Interviewer: What is the target?

Designer: A YwqK family antitoxin from an Aquirufa toxin-antitoxin system, or possibly one domain of it. The site consists mostly of strands and loops, with exposed hydrophobic side chains beside charged ones.

Interviewer: The target sequence is: MEVDFTEVRVLFLSSILASSFLSCQPKEEMMVNATQAKVAWVAGRMTLNNEVFSGALFQIYPNTKDTASVEHYVQGLEDGIWRKYYPSGQLYEIRAYDHGKKTGTYEAWWENGKRMRVFEFDNDEYQGVCREWNIEGQLIREMHYEKGHEQGAQKMFYDNGKIRSNYLVLDGRRYGLLGTKNCRNISEKVFSN

The starting minibinder is: NEEEPLSPLQQALDNLSEKMDAFEDGEASGEEVEEAIIEVLRAALEINNPEMIETILYMVKEYPEEIGIETFSKEAQELLEQLREKKDSL

Here is the predicted structure of the unmutated complex.
Amino acid sequence: MEVDFTEVRVLFLSSILASSFLSCQPKEEMMVNATQAKVAWVAGRMTLNNEVFSGALFQIYPNTKDTASVEHYVQGLEDGIWRKYYPSGQLYEIRAYDHGKKTGTYEAWWENGKRMRVFEFDNDEYQGVCREWNIEGQLIREMHYEKGHEQGAQKMFYDNGKIRSNYLVLDGRRYGLLGTKNCRNISEKVFSN
Amino acid sequence: NEEEPLSPLQQALDNLSEKMDAFEDGEASGEEVEEAIIEVLRAALEINNPEMIETILYMVKEYPEEIGIETFSKEAQELLEQLREKKDSL
């Protein structure tokens, strides 16, 4: 883009203020291929070519142009929405970070598009309901958390839908029969015989 | 390690755990375990969280086989039905 000197003078004074903001806008993201840069962690911050990184770091599946993952950083800390993809291009995983800490909803899918996991995070800690499904779409785990600790109803299922584990956690106390553990370890009985 | 008073549900659940331990040691009867289960079911009728109620319903279904009874008493069966109806209404 070519600019004449008369417009540059007025735009340059305005552009110095706006250009300073534009050239200091981390949100106009640098996009970097992870295989083409020296990635390192220094003092808990991600660096790229020995500099603290702000921008998007992406990875490509070998011998393809297909995106495998996109990660975002602000001043070397994990930030924003991170995505991973299957080789097919199907979305595999979404997670969110805020200033290096997991936040919001983590989601993962099987390659057939069915849900695999839905977790909730607040400040790096599990919070709320966390669910997992098998590849057939059947719920296999439903856990409740408050501030990173189990609280409330906790359930696990075998792939056939039969209950595997079922208990309550109330203020750090666990209630309920655990499969083999509450009835003496059945696997120990099998091996000791 | 509990510093605050236990809720009625927690007290009933603690008692059930103790009775089940005693049953496994040969120091309590299956009838005593069932009495503890009845107290859990009564306490659970005051709970307004359907996921917790469902967990209790599943938990209780595991006991007949563990304590060697074919089915629960009439009283326990009536409480189970009331608790199922409450869960479904929430």
């Amino acid at each position: 883009m070519e600019v004449d000197f008369t417009e540059v003078r007025v735009l340059f004074l305005s552009s110095i203020l706006a250009s300073s903001f534009l050239s200091c806008q981390p949100k106009e993201e640098m996009m970097v291929n992870a295989t083409q840069a020296k990635v390192a962690w220094v003092a808990g911050r991600m660096t790229l070519n020995n500099e603290v990184f702000s921008g998007a770091l992406f990875q490509i599946y070998p011998n393809t142009k297909d995106t495998a993952s996109v990660e975002h950083y602000v001043q070397g800390l994990e930030d924003g929405i991170w995505r991973k993809y299957y080789p097919s291009g199907q979305l595999y995983e979404i997670r969110a970070y805020d200033h290096g800490k997991k936040t919001g909803t983590y989601e993962a899918w099987w390659e057939n598009g069915k849900r695999m996991r839905v977790f909730e995070f607040d400040n790096d800690e599990y919070q709320g309901v966390c669910r997992e499904w098998n590849i057939e779409g059947q719920l296999i785990r439903e856990m409740h958390y408050e501030k990173g600790h189990e609280q409330g109803a906790q359930k696990m299922f075998y792939d056939n839908g039969k209950i595997r584990s079922n208990y309550l956690v109330l203020d750090g106390r666990r209630y309920g029969l655990l499969g083999t553990k509450n009835c003496r370890n059945i696997s120990e009985k099998v091996f000791s015989n | 390690n509990e510093e605050e008073p236990l809720s009625p549900l927690q007290q009933a659940l603690d008692n059930l755990s103790e009775k089940m331990d005693a049953f496994e040691d040969g120091e309590a009867s299956g009838e005593e375990v069932e009495e503890a289960i009845i107290e859990v079911l009564r306490a659970a009728l005051e709970i307004n969280n359907p996921e917790m109620i469902e967990t209790i319903l599943y938990m209780v279904k595991e006991y007949p086989e563990e304590i060697g009874i074919e089915t629960f008493s009439k009283e326990a069966q009536e409480l189970l039905e009331q608790l199922r109806e409450k869960k479904d209404s929430l």

How do they meet?

Designer: Binder helix 1 lies against the target's Leu170, Arg173 and Tyr175, while helix 3 covers Asn166 to Leu168 and reaches Leu177. Every residue numbered above 90 belongs to the target. All structures and outcomes here are model predictions, untested by experiment.

Interviewer: What does Q10N+L13F do in helix 1?

Designer: It is predicted to weaken binding, so the start remains the baseline. Asn10 still touches Leu170 but lacks glutamine's hydrogen bond to its backbone. Phe13 extends beyond Tyr175 to Leu168 and Leu170, yet the pose shifts and Tyr63 leaves Leu177.

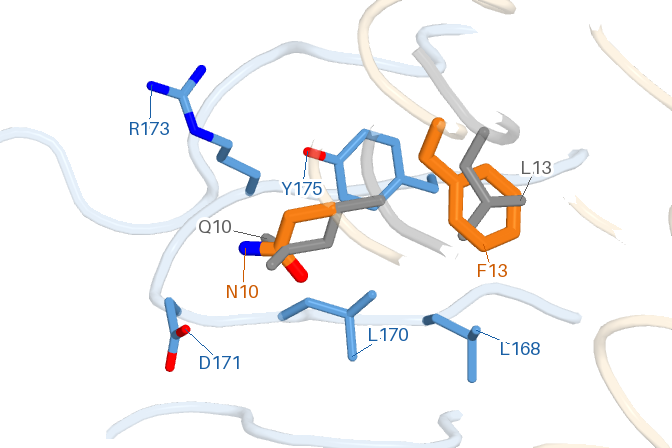
Q10N+L13F near Leu168, Leu170 and Tyr175, with old side chains gray, new ones orange and target residues blue. Throughout, dashed lines are the polar contacts of just the one model drawn; the discussion ignores those that don't recur across predictions.

Interviewer: And Q10I+T55S, in helices 1 and 3?

Designer: The modelled interaction gets stronger, and this mutant becomes the baseline. Ile10 gives up the hydrogen bond but offers Leu170 a fully hydrophobic partner. Ser55 packs less widely than threonine, retaining Leu168, but adds a hydrogen bond to Asn166 alongside the backbone one. Either swap could be responsible.

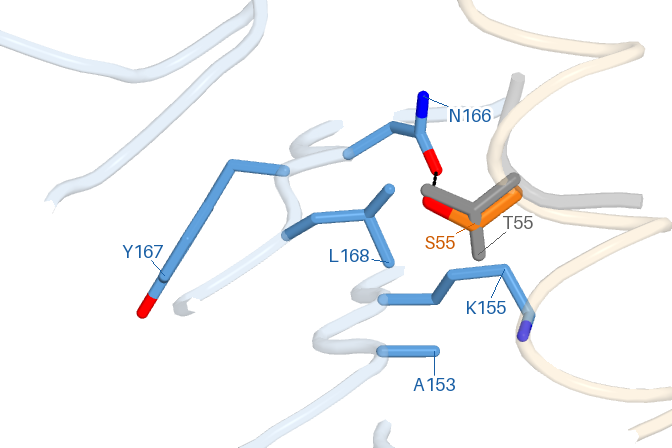
T55S beside Asn166, Tyr167 and Leu168.

Interviewer: What about I10L+D14L in helix 1?

Designer: Predicted binding is about the same, and the baseline stays. Leu10 moves from Leu170 to Tyr175, and Leu14 cannot make aspartate's salt bridge to Arg173 or hydrogen bond to Tyr175. New contacts in the shifted pose, including Met20 against Leu177, may compensate.

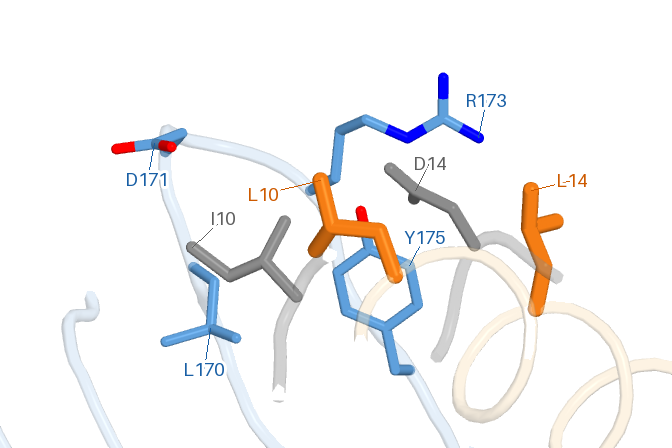
I10L+D14L near Leu170, Arg173 and Tyr175.

Interviewer: How does M20F+E51S fare, in helices 1 and 3?

Designer: It outperforms in silico, so both swaps carry forward. Met20 only grazed Leu177, whereas phenylalanine's broad ring rests against it. Ser51 trades glutamate's contact with His144 for a backbone hydrogen bond to Lys155. Both are plausible contributors.

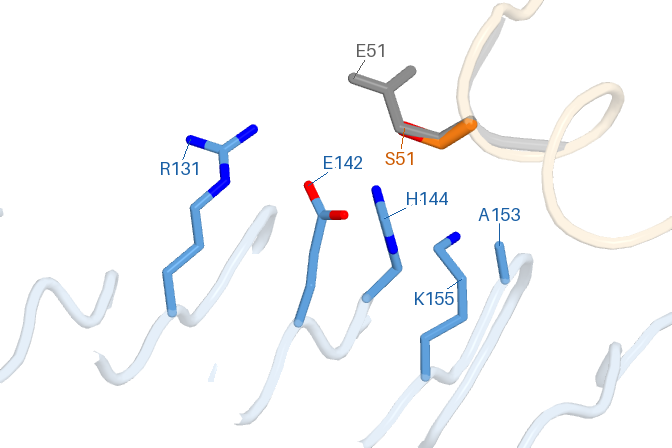
E51S near His144 and Lys155.

Interviewer: What happens with L13V+F20Q in helix 1?

Designer: It is predicted to bind far worse. Val13 still meets Tyr175, but polar Gln20 scarcely reaches Leu177. The binder shifts, and Asp14 loses its bonds to Arg173 and Tyr175. Reduced hydrophobic bulk may unseat the helix.

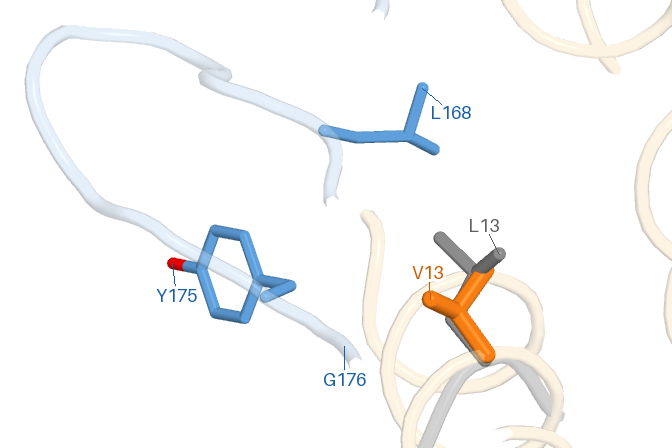
L13V near Leu168 and Tyr175, with the old binder overlaid on the new pose.

Interviewer: And L6F+I56V, in helices 1 and 3?

Designer: The modelled interaction is essentially unchanged, and neither swap is kept. Leu6 only brushed Leu170, and Phe6 finds no lasting partner. Val56, one carbon smaller than isoleucine, nearly loses Leu168, apparently at little cost.

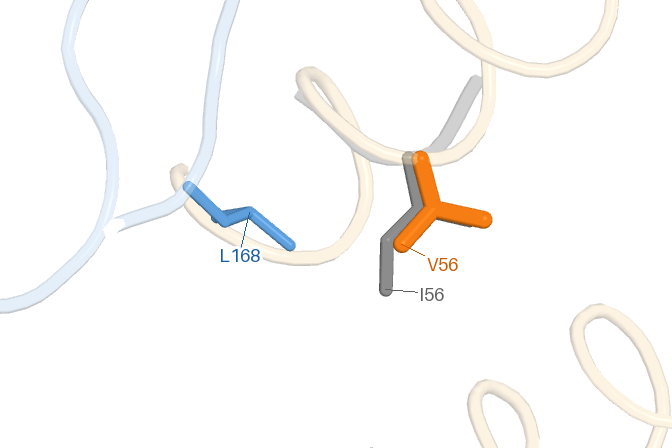
I56V beside Leu168.

Interviewer: What about E24Y+S55I, also in helices 1 and 3?

Designer: That mutant underperforms in silico. Tyr24 reaches Leu177, where glutamate had no steady contact. Ile55 keeps Leu168, but the pose shifts and both hydrogen bonds to Asn166 disappear, suggesting that position 55 benefits from a small hydroxyl side chain.

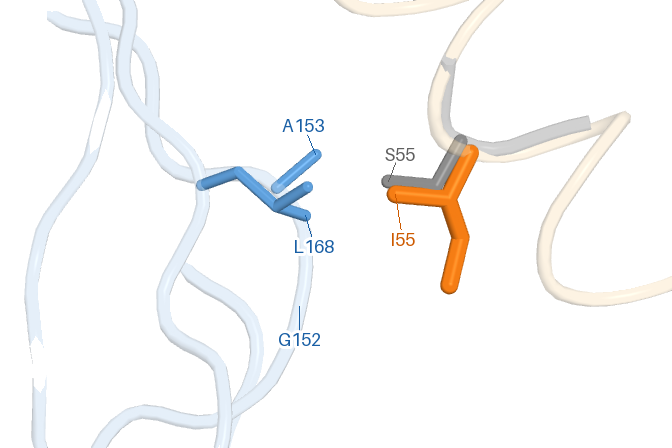
S55I near Ala153 and Leu168, with the old binder overlaid on the new pose.

Interviewer: What does I56V+E62R do in helix 3?

Designer: The modelled interaction gets much weaker. In the baseline, Glu62 lies against Leu177 and Leu178 and hydrogen-bonds to their backbone. Arg62 makes no stable contact, and Val56 again barely reaches Leu168. Since I56V was tolerated earlier, the charge reversal is the likelier cause: a carboxylate can accept bonds from backbone NH groups, and arginine's side chain cannot.

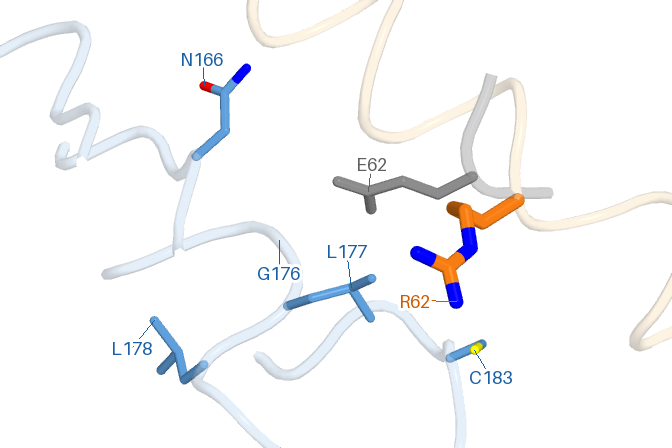
E62R near Leu177 and Leu178.

Interviewer: How about E24D+Y58Q, in helices 1 and 3?

Designer: The pair is predicted to weaken binding. Asp24 gains only a glancing contact with Leu177. Tyr58 packed against Lys155, Ile163 and Asn166, whereas Gln58 makes just a backbone hydrogen bond to Lys155. The pose shifts, separating Asp14 from Tyr175. Losing nonpolar surface at 58 may contribute.

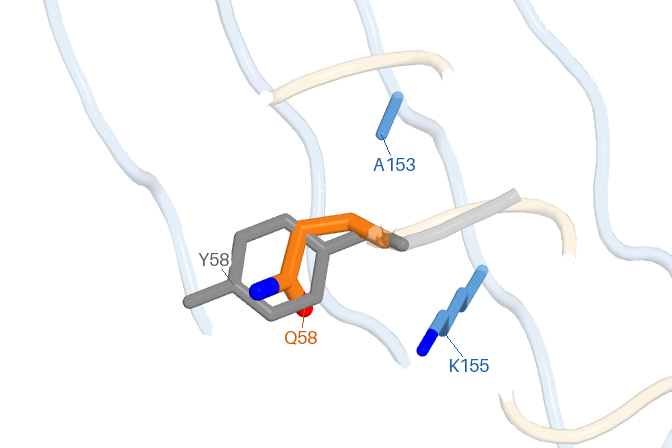
Y58Q near Ala153 and Lys155, with the old binder overlaid on the new pose.

Interviewer: And D14P+E62F, in those same helices?

Designer: This mutant is predicted to bind much worse. Pro14 still touches Tyr175 but loses aspartate's polar bonds, and proline tends to distort helices. Phe62 abandons Leu177 and Leu178 for Lys155 as the binder shifts. Either swap could do harm.

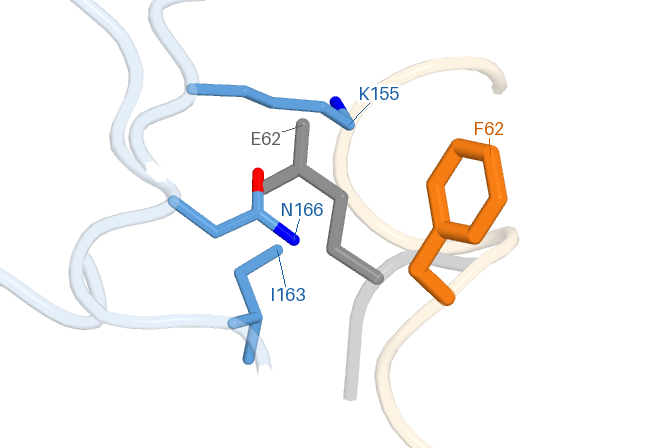
E62F near Lys155, Ile163 and Asn166, with the old binder overlaid on the new pose.

Interviewer: What comes of I10F+F20L in helix 1?

Designer: It underperforms in silico. Phe10 adds Tyr175 to its Leu170 contact, and Leu20 adds Gly176 to Leu177. However, the binder shifts, breaking Asp14's hydrogen bond to Tyr175 and Met52's contact with Leu168, which may outweigh those gains.

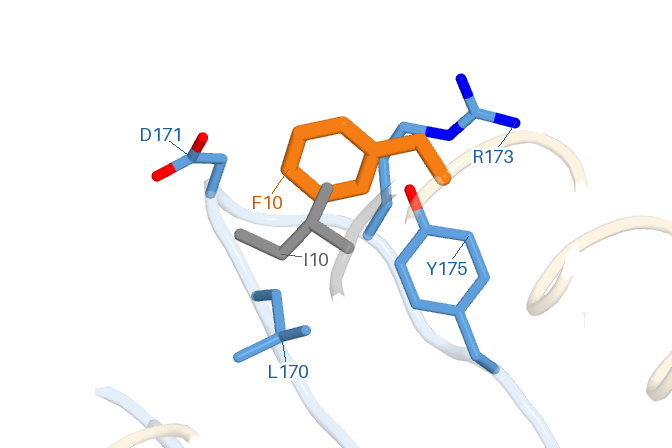
I10F near Leu170 and Tyr175.

Interviewer: What about Y58E+Y63N in helix 3?

Designer: The modelled interaction gets weaker. Glu58 replaces tyrosine's packing with a salt bridge and backbone hydrogen bond to Lys155, but sits near Glu142, which probably repels it. Asn63 loses the aromatic contact with Leu177 and only skims Asn166. The pose shifts too.

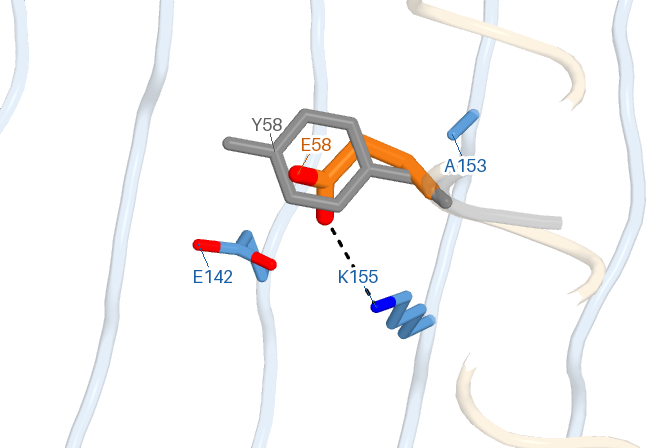
Y58E near Glu142 and Lys155, with the old binder overlaid on the new pose.

Interviewer: And L6F+E62F, in helices 1 and 3?

Designer: It is predicted to weaken binding greatly. No reliable pose emerges, so the new contacts are unknown. L6F was tolerated before, which points to the loss of Glu62 and its backbone bonds to Leu177 and Leu178.

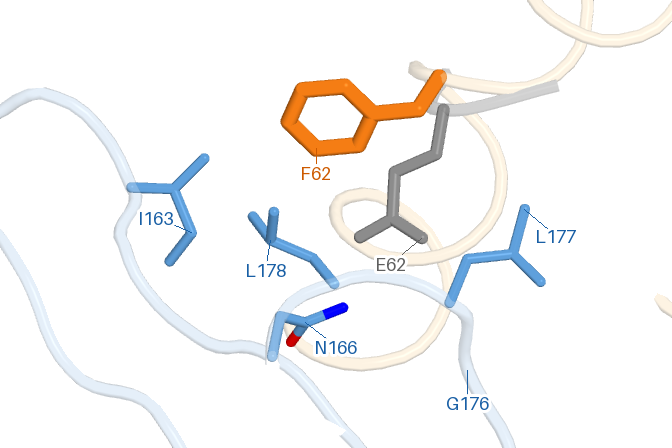
E62F near Leu177 and Leu178, with the mutant overlaid on the earlier design's pose.

Interviewer: How does I10Y+Y63W do, again in helices 1 and 3?

Designer: It is predicted to bind worse. Tyr10 keeps Leu170, adds Tyr175 and hydrogen-bonds to Asp171, while Trp63 keeps Leu177 and adds Asn166. But the pose shifts and Asp14 leaves Tyr175. As with Phe10, a ring here may crowd that partnership.

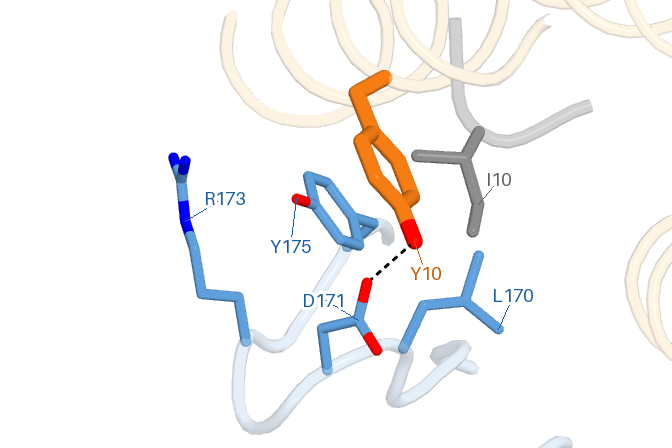
I10Y near Leu170, Asp171 and Tyr175.

Interviewer: What does M52I+Y58I do in helix 3?

Designer: It is predicted to strengthen binding and becomes the baseline. Ile52 retains Leu168 but drops Leu170, Ile58 retains only Asn166, and Ser51 loses its bond to Lys155. These thinner contacts don't explain the gain, though Ile58 stays nonpolar, unlike the glutamine and glutamate tried there.

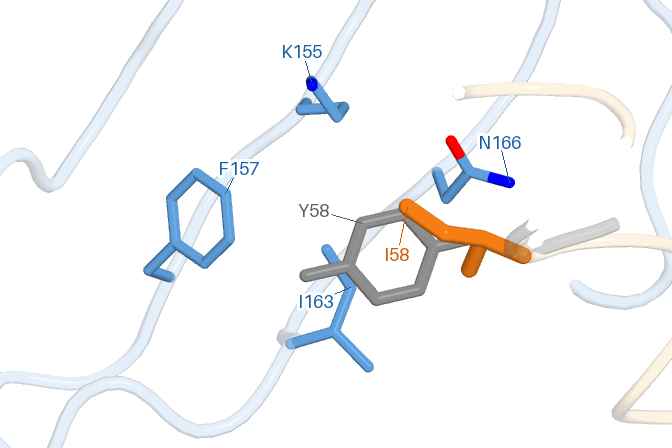
Y58I near Lys155, Ile163 and Asn166.

Interviewer: And P5A+K61Y, in the opening loop and helix 3?

Designer: The modelled interaction gets weaker. Neither original residue held the target steadily, nor does Ala5, and Tyr61 just grazes Lys155. The pose shifts, costing Ile10 its Leu170 contact and Asp14 its Tyr175 bond, but the local contacts don't show why.

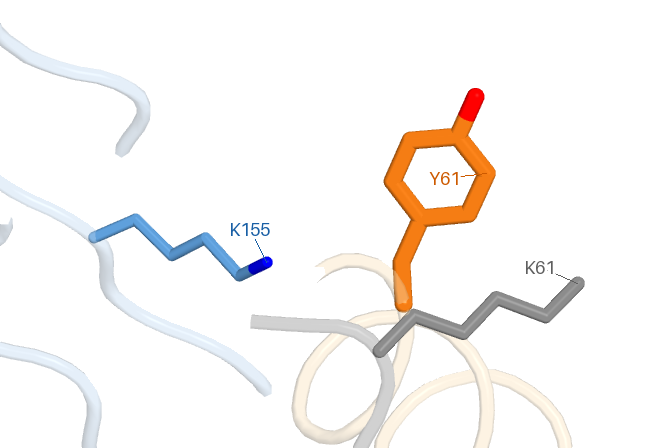
K61Y near Lys155, with the old binder overlaid on the new pose.

Interviewer: What about E65D+I69L, in helix 3 and the following loop?

Designer: Predicted binding is about level, so the baseline stays. Both swaps are conservative, and neither position has a steady target contact before or after.

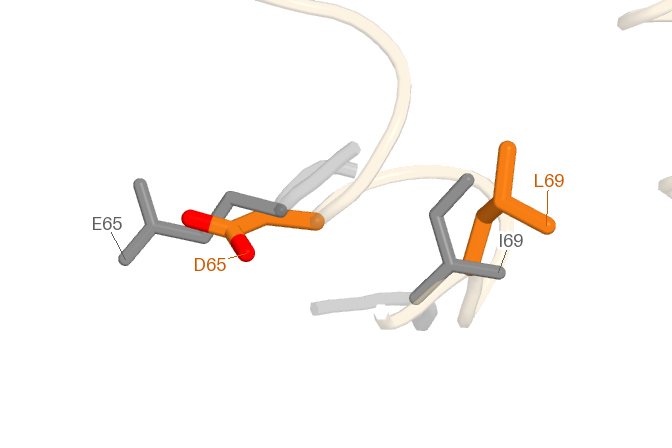
E65D+I69L, with no target residue close enough to draw.

Interviewer: Which design is best overall?

Designer: The one carrying Q10I+M20F+E51S+M52I+T55S+Y58I. It is predicted to bind far better than the start, with a confidently modelled interface.

Its sequence is: NEEEPLSPLIQALDNLSEKFDAFEDGEASGEEVEEAIIEVLRAALEINNPSIIESILIMVKEYPEEIGIETFSKEAQELLEQLREKKDSL

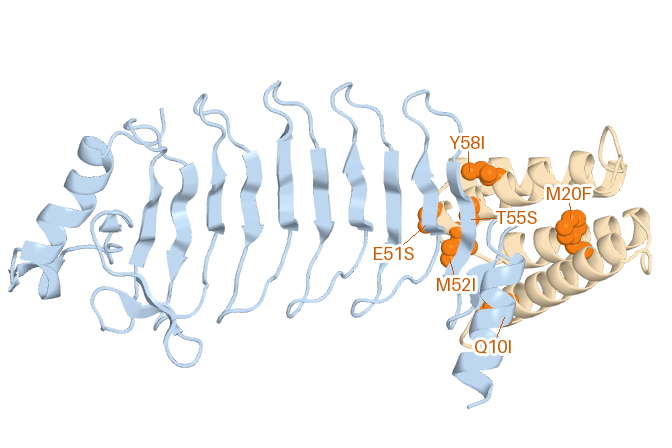
The whole final complex, with the target pale blue, the binder pale orange and side chains that differ from the start as orange spheres.

Interviewer: What does this target want from a binder?

Designer: The predictions favor hydrophobic cover for its exposed leucines and tyrosine: Ile10 on Leu170, Leu13 and Met59 on Tyr175, Ile52 and Ile56 on Leu168, and Phe20 and Tyr63 on Leu177. Around these, they favor small, polar Ser55 and nonpolar Ile58 at Asn166, with Glu54 pairing with Lys155 and Asp14 with Arg173 and Tyr175, although one mutant tolerates losing Asp14.

They especially favor keeping Glu62. Every mutant replacing it fares far worse in silico, even though the final model shows only its packing on Leu177. The predictions disfavor rings at 10, proline at 14, bulk at 55 and polar side chains at 20, 58 or 63. Because the swaps come in pairs, these preferences are inferences, but extra contacts repeatedly fail to help when the pose shifts and existing ones break.